The target is a bacterial DUF1330 domain-containing protein, and the starting design is a 75-residue helical minibinder. All structures and binding effects described here are computed, not measured.

Target sequence: MSKKGYWMAMIDVRDPEVYKQYIEANAKAFVKYGAKFPVRAGRYVSPEGPTGNRHVLVEFDSYEAAIACYESPEYKEASKYRLAASTGHFVIVEGA

Starting binder: SDELVRRIAARLERLSPEVAELFLLVIEASRRSRGSPSGEEDERIARRLVADAAAASEADLERVVREYVREVFGV

Predicted structure:
């Protein structure tokens, strides 16, 4: 079985209207690279301190696909909206 | 159906090419589903989108599509 690749993020959305633009702009990248969304801003609790107000897990068929999506022209364009609308932590990691 | 999807896309293209693209991206995502739980949810969302878009007035059509796009891709 191939190891998956993941985007993991803890995001503090400050401007929800601009963040909606990120969501729409990013759709093209996610479809191109086959993204799936095991966690999509779900219900949460942060027992050890603040973690933002939006938590996501994006799954790709491989670590290389996760990296390629992040580095793609489609995502780079979309990411401008995320960076304008939010702060947080974002990591790309290989799964088991 | 493919015919209904094409008719909705044509309506959207006349109103907003951007929104027509977003509509088709939801449809493509649902067709590329690999049996994951999120892929099955995306198929359900796509079916609801098609039904609601077919019933929507021109005044509502863009808003309806954007709301479903945000539901599918809302990360």
């Amino acid at each position: 079985m191939s190891k998956k690749g993941y985007w993991m993020a803890m995001i503090d959305v400050r401007d929800p209207e601009v963040y909606k633009q990120y969501i729409e702009a990013n759709a093209k990248a996610f479809v191109k690279y086959g993204a799936k969304f095991p966690v999509r801003a779900g219900r949460y609790v942060s027992p050890e301190g603040p973690t933002g107000n939006r938590h996501v897990l994006v799954e790709f068929d491989s670590y290389e696909a996760a990296i390629a999506c992040y580095e793609s022209p489609e995502y780079k364009e979309a990411s401008k909206y995320r960076l304008a609308a939010s702060t947080g932590h974002f990591v790309i990691v290989e799964g088991a | 159906s493919d015919e209904l999807v094409r008719r909705i896309a044509a309506r959207l293209e006349r109103l907003s090419p951007e929104v027509a693209e977003l509509f088709l991206l939801v449809i493509e995502a649902s067709r590329r589903s690999r049996g994951s739980p999120s892929g099955e949810e995306d198929e359900r969302i796509a079916r609801r989108l098609v039904a609601d878009a077919a019933a929507a007035s021109e005044a509502d059509l863009e808003r309806v599509v954007r709301e479903y796009v945000r539901e599918v891709f809302g990360v």

The binder lays helices 2 and 4 against a helical stretch of the target. Binder Leu25 and Phe73 share target Ala27 and Val31, and Phe73 also reaches target Phe30 and Phe37. The binder's last residue, Val75, rests against the same two rings and against target Arg40, Val56 and Val58.

Charged groups border this hydrophobic patch. Binder Arg66 and Arg70 form salt bridges with target Glu24, binder Glu21 with target Lys28, and binder Asp42 with target Arg40. Like charges also meet: binder Glu18 lies near target Glu24, and binder Arg70 near target Lys20.

Each mutant is built from and compared with the reference, the best design so far, which is initially the starting design.

## Mutant 1: position 74

In silico, the mutant with serine in place of Gly74 has an affinity on par with the reference. The glycine, in the binder's tail, only grazes the target. Serine adds a hydrogen bond to target Arg54, and binder Val75 gains a backbone hydrogen bond to that arginine while losing its packing on target Arg40 and Val58. The gains and losses may cancel. Gly74 stays.

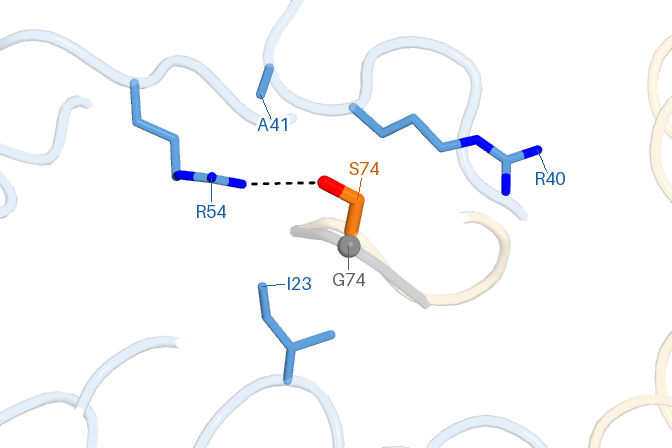
Serine in place of Gly74, with the old side chain gray, the new one orange, and target Ile23, Arg40, Ala41 and Arg54 blue. The close-ups each come from a single predicted structure, whose polar contacts are dashed; the description keeps to bonds found in a majority of the models.

## Mutant 2: position 42

With tyrosine in place of Asp42, the binder is predicted to bind worse. The aspartate on helix 3 pairs with target Arg40, whereas the uncharged tyrosine only brushes target Ala35 and Phe37. Binder Val75 changes contacts just as it does in mutant 1, where there is no net cost, so the lost salt bridge is the likelier cause. Asp42 stays.

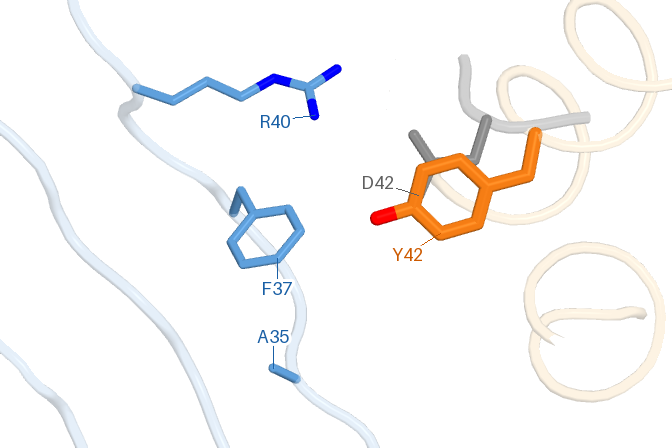
Tyrosine in place of Asp42, with target Ala35, Phe37 and Arg40.

## Mutant 3: position 73

Entry for arginine in place of Phe73. Predicted verdict: a severely impaired binder. The phenylalanine on helix 4 sits among target Ala27, Phe30, Val31 and Phe37. The mutant cannot be placed reliably on the target, so its contacts are unknown, but burying a charge among these nonpolar side chains would probably be costly. The reference is unchanged.

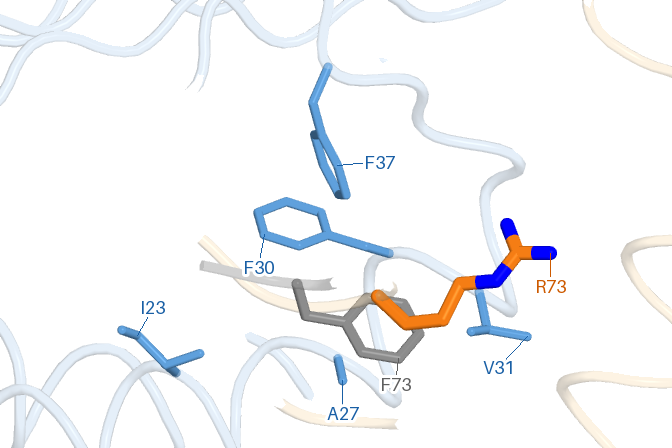
Arginine in place of Phe73, with target Ile23, Ala27, Phe30, Val31 and Phe37.

## Mutant 4: position 73

Note: alanine in place of Phe73 is expected to weaken the complex greatly. A methyl group hardly reaches the patch that the ring covers. Binder Leu25 also loses target Ala27, binder Val75 loses target Val58, and binder Asp42 loses its salt bridge. New backbone hydrogen bonds from the tail to target Arg40 and Asn26 do not compensate. The site appears to need bulk as well as nonpolar character, and Phe73 stays.

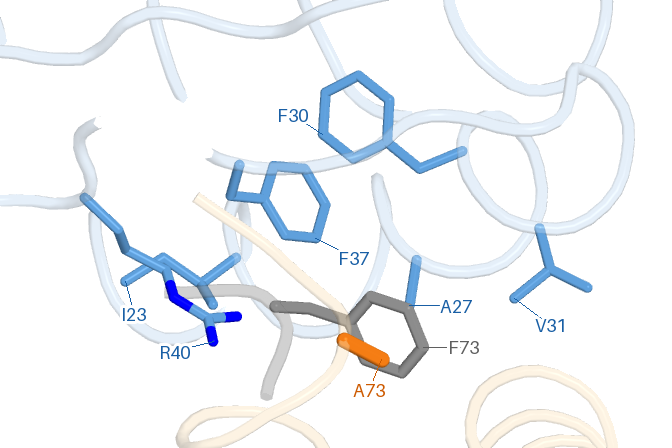
Alanine in place of Phe73, with target Ala27, Phe30, Val31, Phe37 and Arg40.

## Mutant 5: position 66

It seems from the prediction that the mutant with threonine in place of Arg66 binds far less strongly than the reference. The arginine extends from helix 4 to lie against target Glu24 and pair with its charge. Threonine is short and neutral, and scarcely meets it. Binder Glu18 is no longer close to that glutamate, but any relief from repulsion appears too small to offset the loss. Arg66 stays.

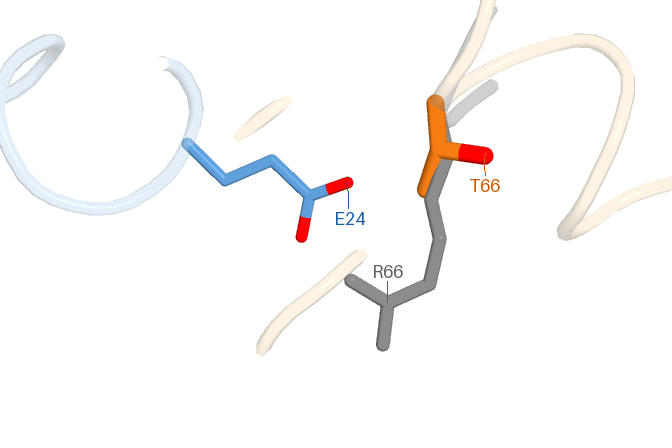
Threonine in place of Arg66, with target Glu24.

## Mutant 6: position 70

In silico, tyrosine in place of Arg70 leaves affinity level with the reference. At this helix 4 position, both side chains lie against target Lys20, Ile23 and Glu24. Tyrosine trades the salt bridge to Glu24 for a hydrogen bond and removes a positive charge from beside Lys20, plausibly an even exchange. The substitution is not carried forward.

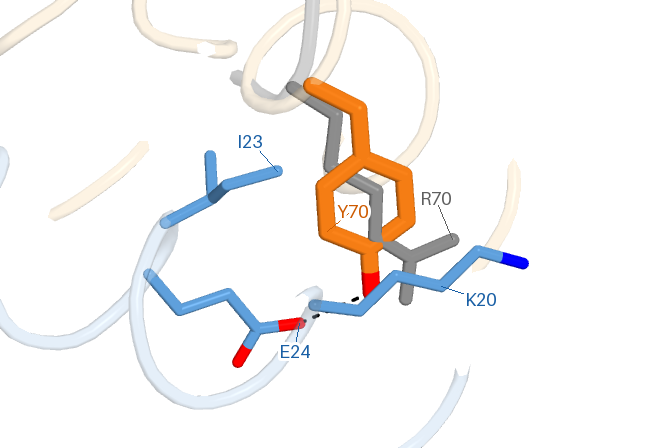
Tyrosine in place of Arg70, with target Lys20, Ile23 and Glu24.

## Mutant 7: position 66

For the mutant with alanine in place of Arg66, modelled binding is much worse. No trustworthy arrangement of the complex emerges, so there are no new contacts to read. Alanine has neither the reach nor the charge with which arginine engages target Glu24, which fits the threonine result. The reference stands.

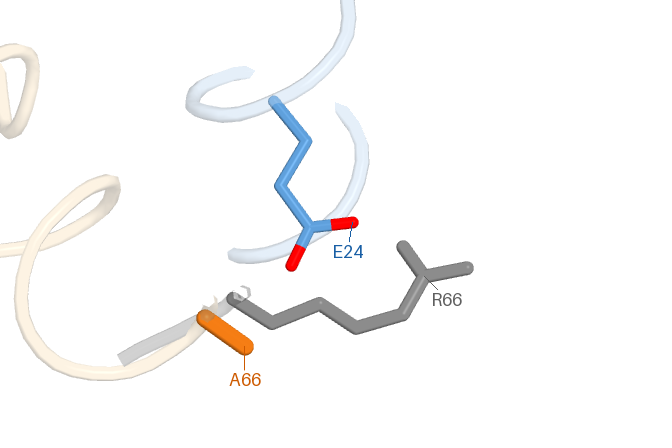
Alanine in place of Arg66, with target Glu24.

## Mutant 8: position 66

Entry for glutamate in place of Arg66. Computed verdict: a greatly impaired binder. The salt bridge and packing with target Glu24 give way to two negative charges close together, although binder Glu18 no longer crowds that residue. The new repulsion may contribute, but neutral replacements also fare very badly, so losing the arginine may be explanation enough. Arg66 is retained.

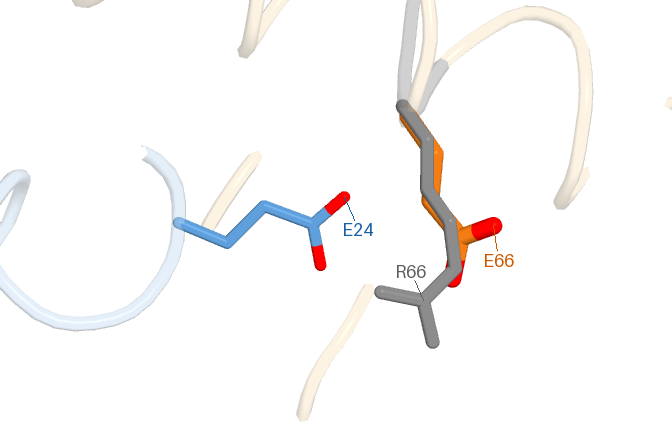
Glutamate in place of Arg66, with target Glu24.

## Mutant 9: positions 36 and 66

Note: alanine in place of Ser36, together with lysine in place of Arg66, is expected to weaken the complex. Binder position 36, in a loop, only skims target Lys36 before and after. Lysine at 66 keeps the packing and salt bridge with target Glu24, which may be why the drop is smaller than with threonine, alanine or glutamate. The contacts do not explain the remaining loss, and either substitution could be responsible. Neither is kept.

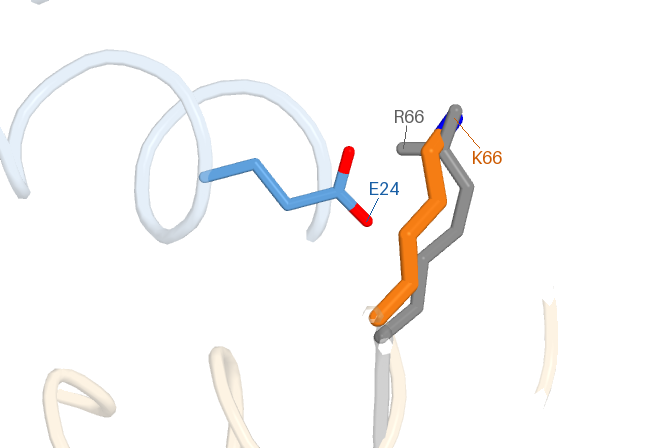
Lysine in place of Arg66, with target Glu24.

## Mutant 10: positions 25 and 70

With aspartate in place of Leu25 and histidine in place of Arg70, the modelled binder seems to hold the target less strongly than the reference does. Aspartate on helix 2 still touches target Ala27 and Val31 but loses leucine's contact with target Lys28. Histidine keeps the packing on target Lys20, Ile23 and Glu24 and replaces the salt bridge with a hydrogen bond, as tyrosine does at no cost. That makes the carboxylate against a nonpolar surface the likelier problem, though it is not tested alone. The pair is set aside.

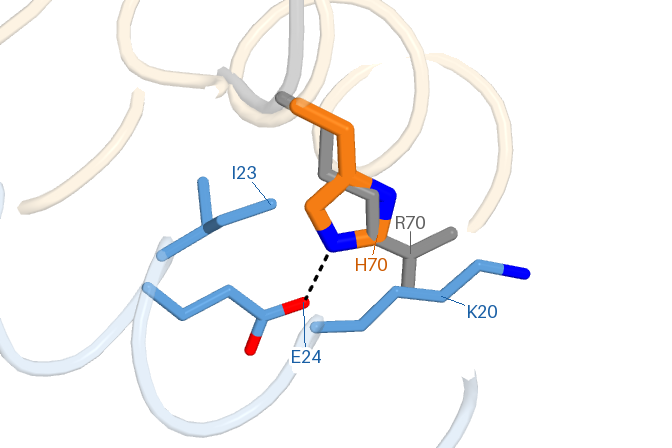
Histidine in place of Arg70, with target Lys20, Ile23 and Glu24.

## Mutant 11: position 32

In silico, glutamine in place of Arg32 improves affinity over the reference. The arginine on helix 2 has no lasting contact with the target. Glutamine settles against target Val31 and hydrogen bonds to its backbone, while binder Leu22 loses contact with target Glu24. A shorter, neutral amide appears well suited to the main chain at this edge of the patch. This mutant becomes the reference.

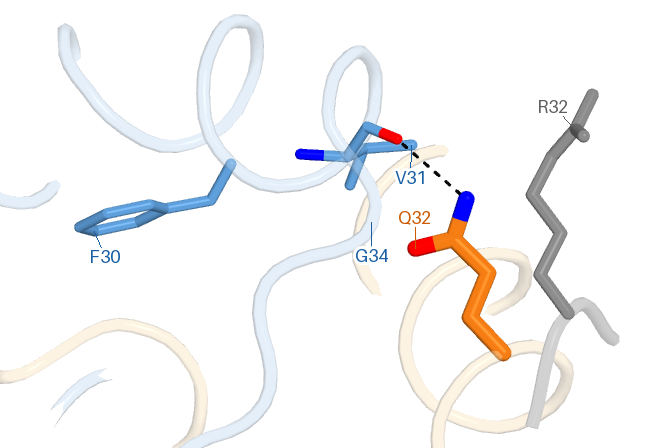
Glutamine in place of Arg32, with target Phe30, Val31 and Gly34.

## Mutant 12: positions 38 and 70

For the mutant with asparagine in place of Ser38 and histidine in place of Arg70, predicted binding is better. In the current reference, the serine on helix 3 only grazes target Phe37 and Arg40. Asparagine rests on that phenylalanine and hydrogen bonds to its backbone. Histidine again keeps arginine's packing, exchanges the salt bridge to target Glu24 for a hydrogen bond, and removes the like charge near target Lys20. Binder Leu22 also regains target Glu24. Either substitution or both could supply the gain, and both join Gln32 in the new reference.

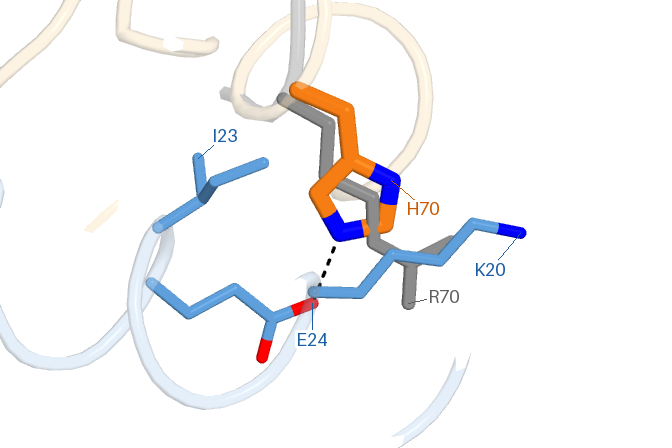
Histidine in place of Arg70, with target Lys20, Ile23 and Glu24.

## Mutant 13: position 73

Entry for alanine in place of Phe73, now on the updated reference. Predicted verdict: an impaired binder. The ring's packing on target Ala27, Phe30, Val31 and Phe37 is gone, and alanine offers only a backbone hydrogen bond to target Arg40. Binder Arg66 and Val69 stop packing against target Glu24, and the backbone hydrogen bond to target Arg54 passes from binder Gly74 to Val75. The penalty is smaller than in mutant 4, perhaps because the adopted substitutions help hold the complex together. Phe73 stays.

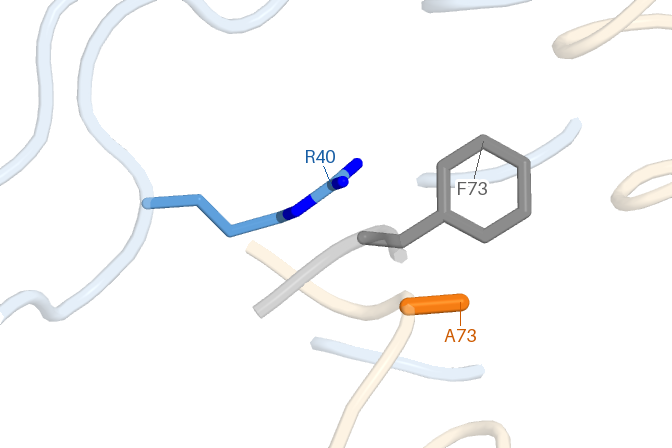
Alanine in place of Phe73, with target Arg40 and the old binder laid onto the new pose.

## Mutant 14: positions 36 and 73

Note: methionine in place of Ser36, combined with isoleucine in place of Phe73, is expected to weaken the complex sharply. Methionine keeps the contact that serine now makes with target Lys36 and adds target Pro38. Isoleucine holds target Ala27 but loses Phe30, Val31 and Phe37, and binder Val75 comes off target Arg40. The two effects are not separated, but the other results at 73 suggest that a smaller, branched side chain cannot stand in for the ring. Neither substitution is kept.

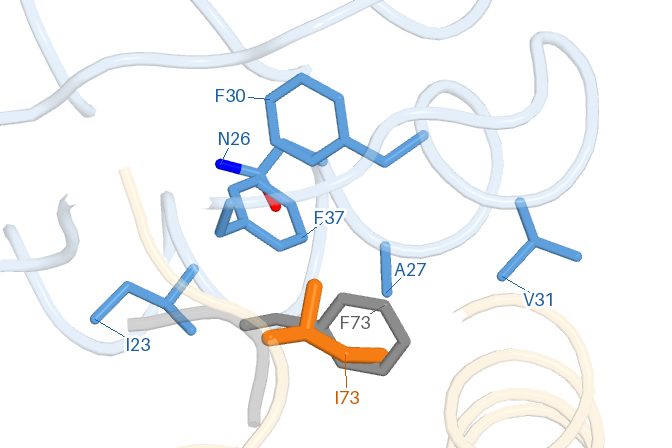
Isoleucine in place of Phe73, with target Ile23, Asn26, Ala27, Phe30, Val31 and Phe37.

## Mutant 15: position 38

It seems from the computation that the mutant with valine in place of Asn38 binds about as strongly as the reference. Valine gives up the hydrogen bond and packing at target Phe37 and leans on target Lys36 and Pro38 instead. Nonpolar contact along this target loop can apparently make up for the polar one. Asn38 stays.

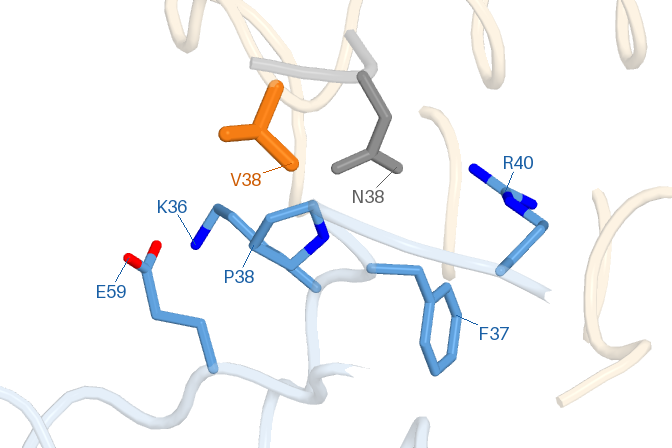
Valine in place of Asn38, with target Lys36, Phe37, Pro38, Arg40 and Glu59.

## Mutant 16: position 72

In silico, leucine in place of Val72 raises affinity above the reference. Both residues make the same backbone hydrogen bond to target Arg40, so the contacts do not explain the gain. One possibility is that leucine, which favors helices more than valine does, steadies the end of helix 4 next to binder Phe73. Leu72 is carried into the reference.

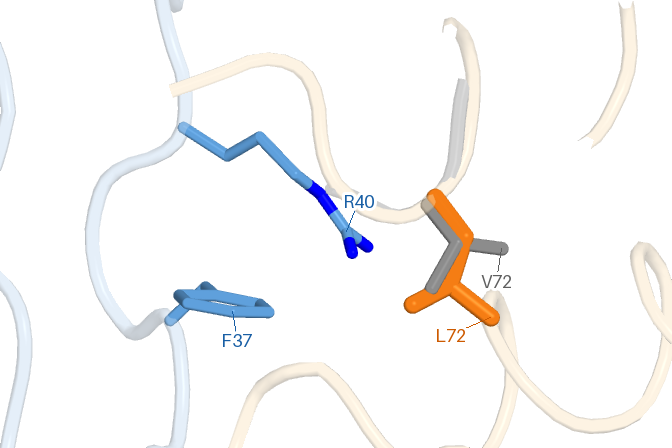
Leucine in place of Val72, with target Phe37 and Arg40.

## Mutant 17: position 66

With asparagine in place of Arg66, the binder is computed to bind far worse. Asparagine makes only glancing contact with target Glu24, without arginine's packing or salt bridge. As with threonine, binder Glu18 is no longer near that glutamate, yet the loss is large. A short polar group seems no substitute for a long, positively charged one. The reference is unchanged.

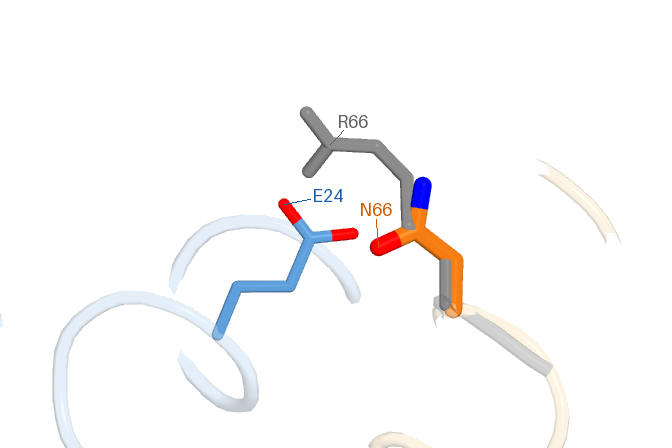
Asparagine in place of Arg66, with target Glu24.

## Mutant 18: position 25

Entry for isoleucine in place of Leu25. Predicted verdict: a severely impaired binder. Isoleucine keeps target Ala27 and Lys28 but loses target Val31. The two side chains match in size and are similarly hydrophobic, so shape is the likely issue: branching next to the backbone may limit reach or sit poorly in helix 2. The contact change alone is modest for so large a drop. Leu25 stays.

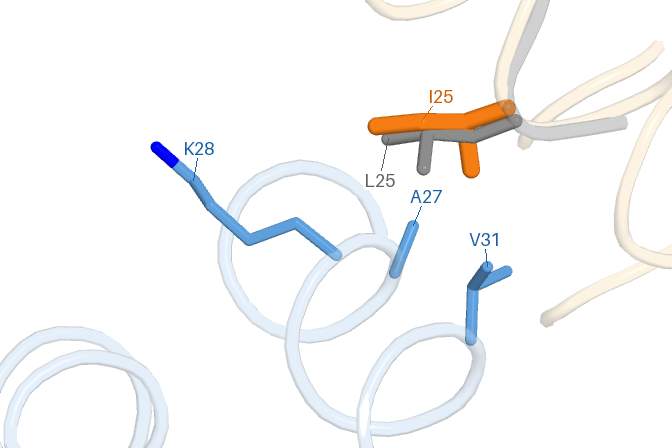
Isoleucine in place of Leu25, with target Ala27, Lys28 and Val31.

## Mutant 19: position 29

Note: leucine in place of Ala29 is expected to weaken the complex. The alanine on helix 2 hardly meets target Val31, whereas leucine presses on both Val31 and Phe37. Binder Gln32, however, leaves target Val31 to lie against target Gly34 and bond to the backbone of target Phe30 and Ala35, and binder Asn38 loses its packing on target Phe37. The added bulk seems to displace neighbors from more useful positions. Ala29 stays.

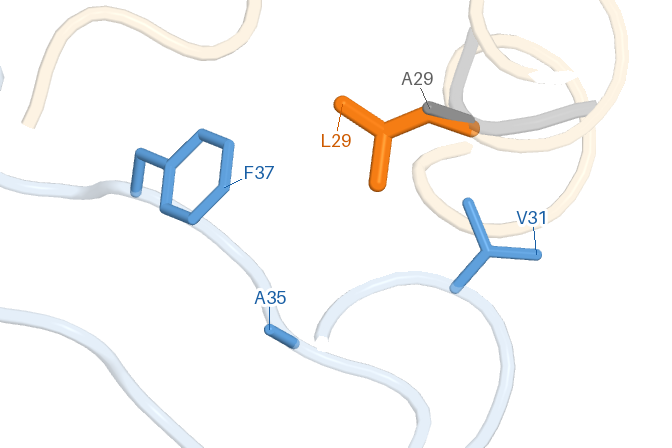
Leucine in place of Ala29, with target Val31, Ala35 and Phe37.

## The final design

The best design is mutant 16, which carries glutamine in place of Arg32, asparagine in place of Ser38, histidine in place of Arg70 and leucine in place of Val72. It is predicted to bind far better than the starting design, and its interface is modelled with confidence.

Final binder: SDELVRRIAARLERLSPEVAELFLLVIEASRQSRGSPNGEEDERIARRLVADAAAASEADLERVVREYVHELFGV

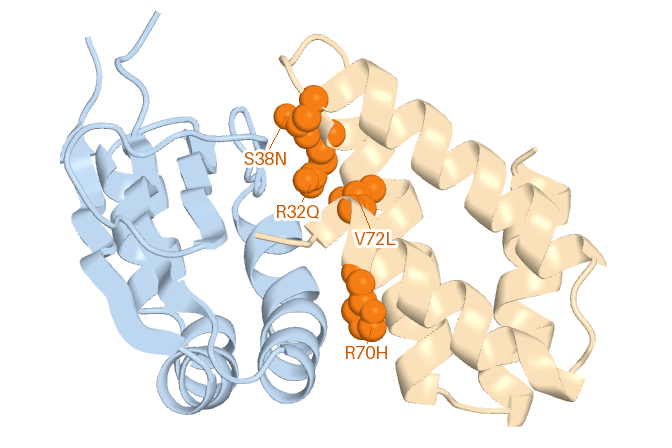
The whole final complex, with the target pale blue, the binder pale orange, and the side chains that differ from the start as orange spheres.

## What this target wants

The predictions favor a binder anchored at positions 73, 25 and 66. Phenylalanine at 73 spans target Ala27, Phe30, Val31 and Phe37, and leucine at 25 covers target Ala27, Lys28 and Val31. Position 66 calls for a long, positively charged side chain facing target Glu24, with arginine the best supported choice. Aspartate at 42 adds a salt bridge to target Arg40 that appears worth keeping.

Around these anchors, the predictions favor glutamine at 32, which reaches the backbone of target Val31, and leucine at 72, for reasons the contacts leave open. Asparagine at 38 and histidine at 70 help as a pair, but both sites allow some choice: valine matches asparagine at 38, and tyrosine matches arginine at 70. Serine is tolerated at 74.

The predictions argue against shrinking or charging position 73, removing or reversing the charge at 66, changing the branching at 25 and, less certainly, placing an acid there. They also favor keeping position 29 small, since extra contact there comes with a loss of its neighbors' existing contacts.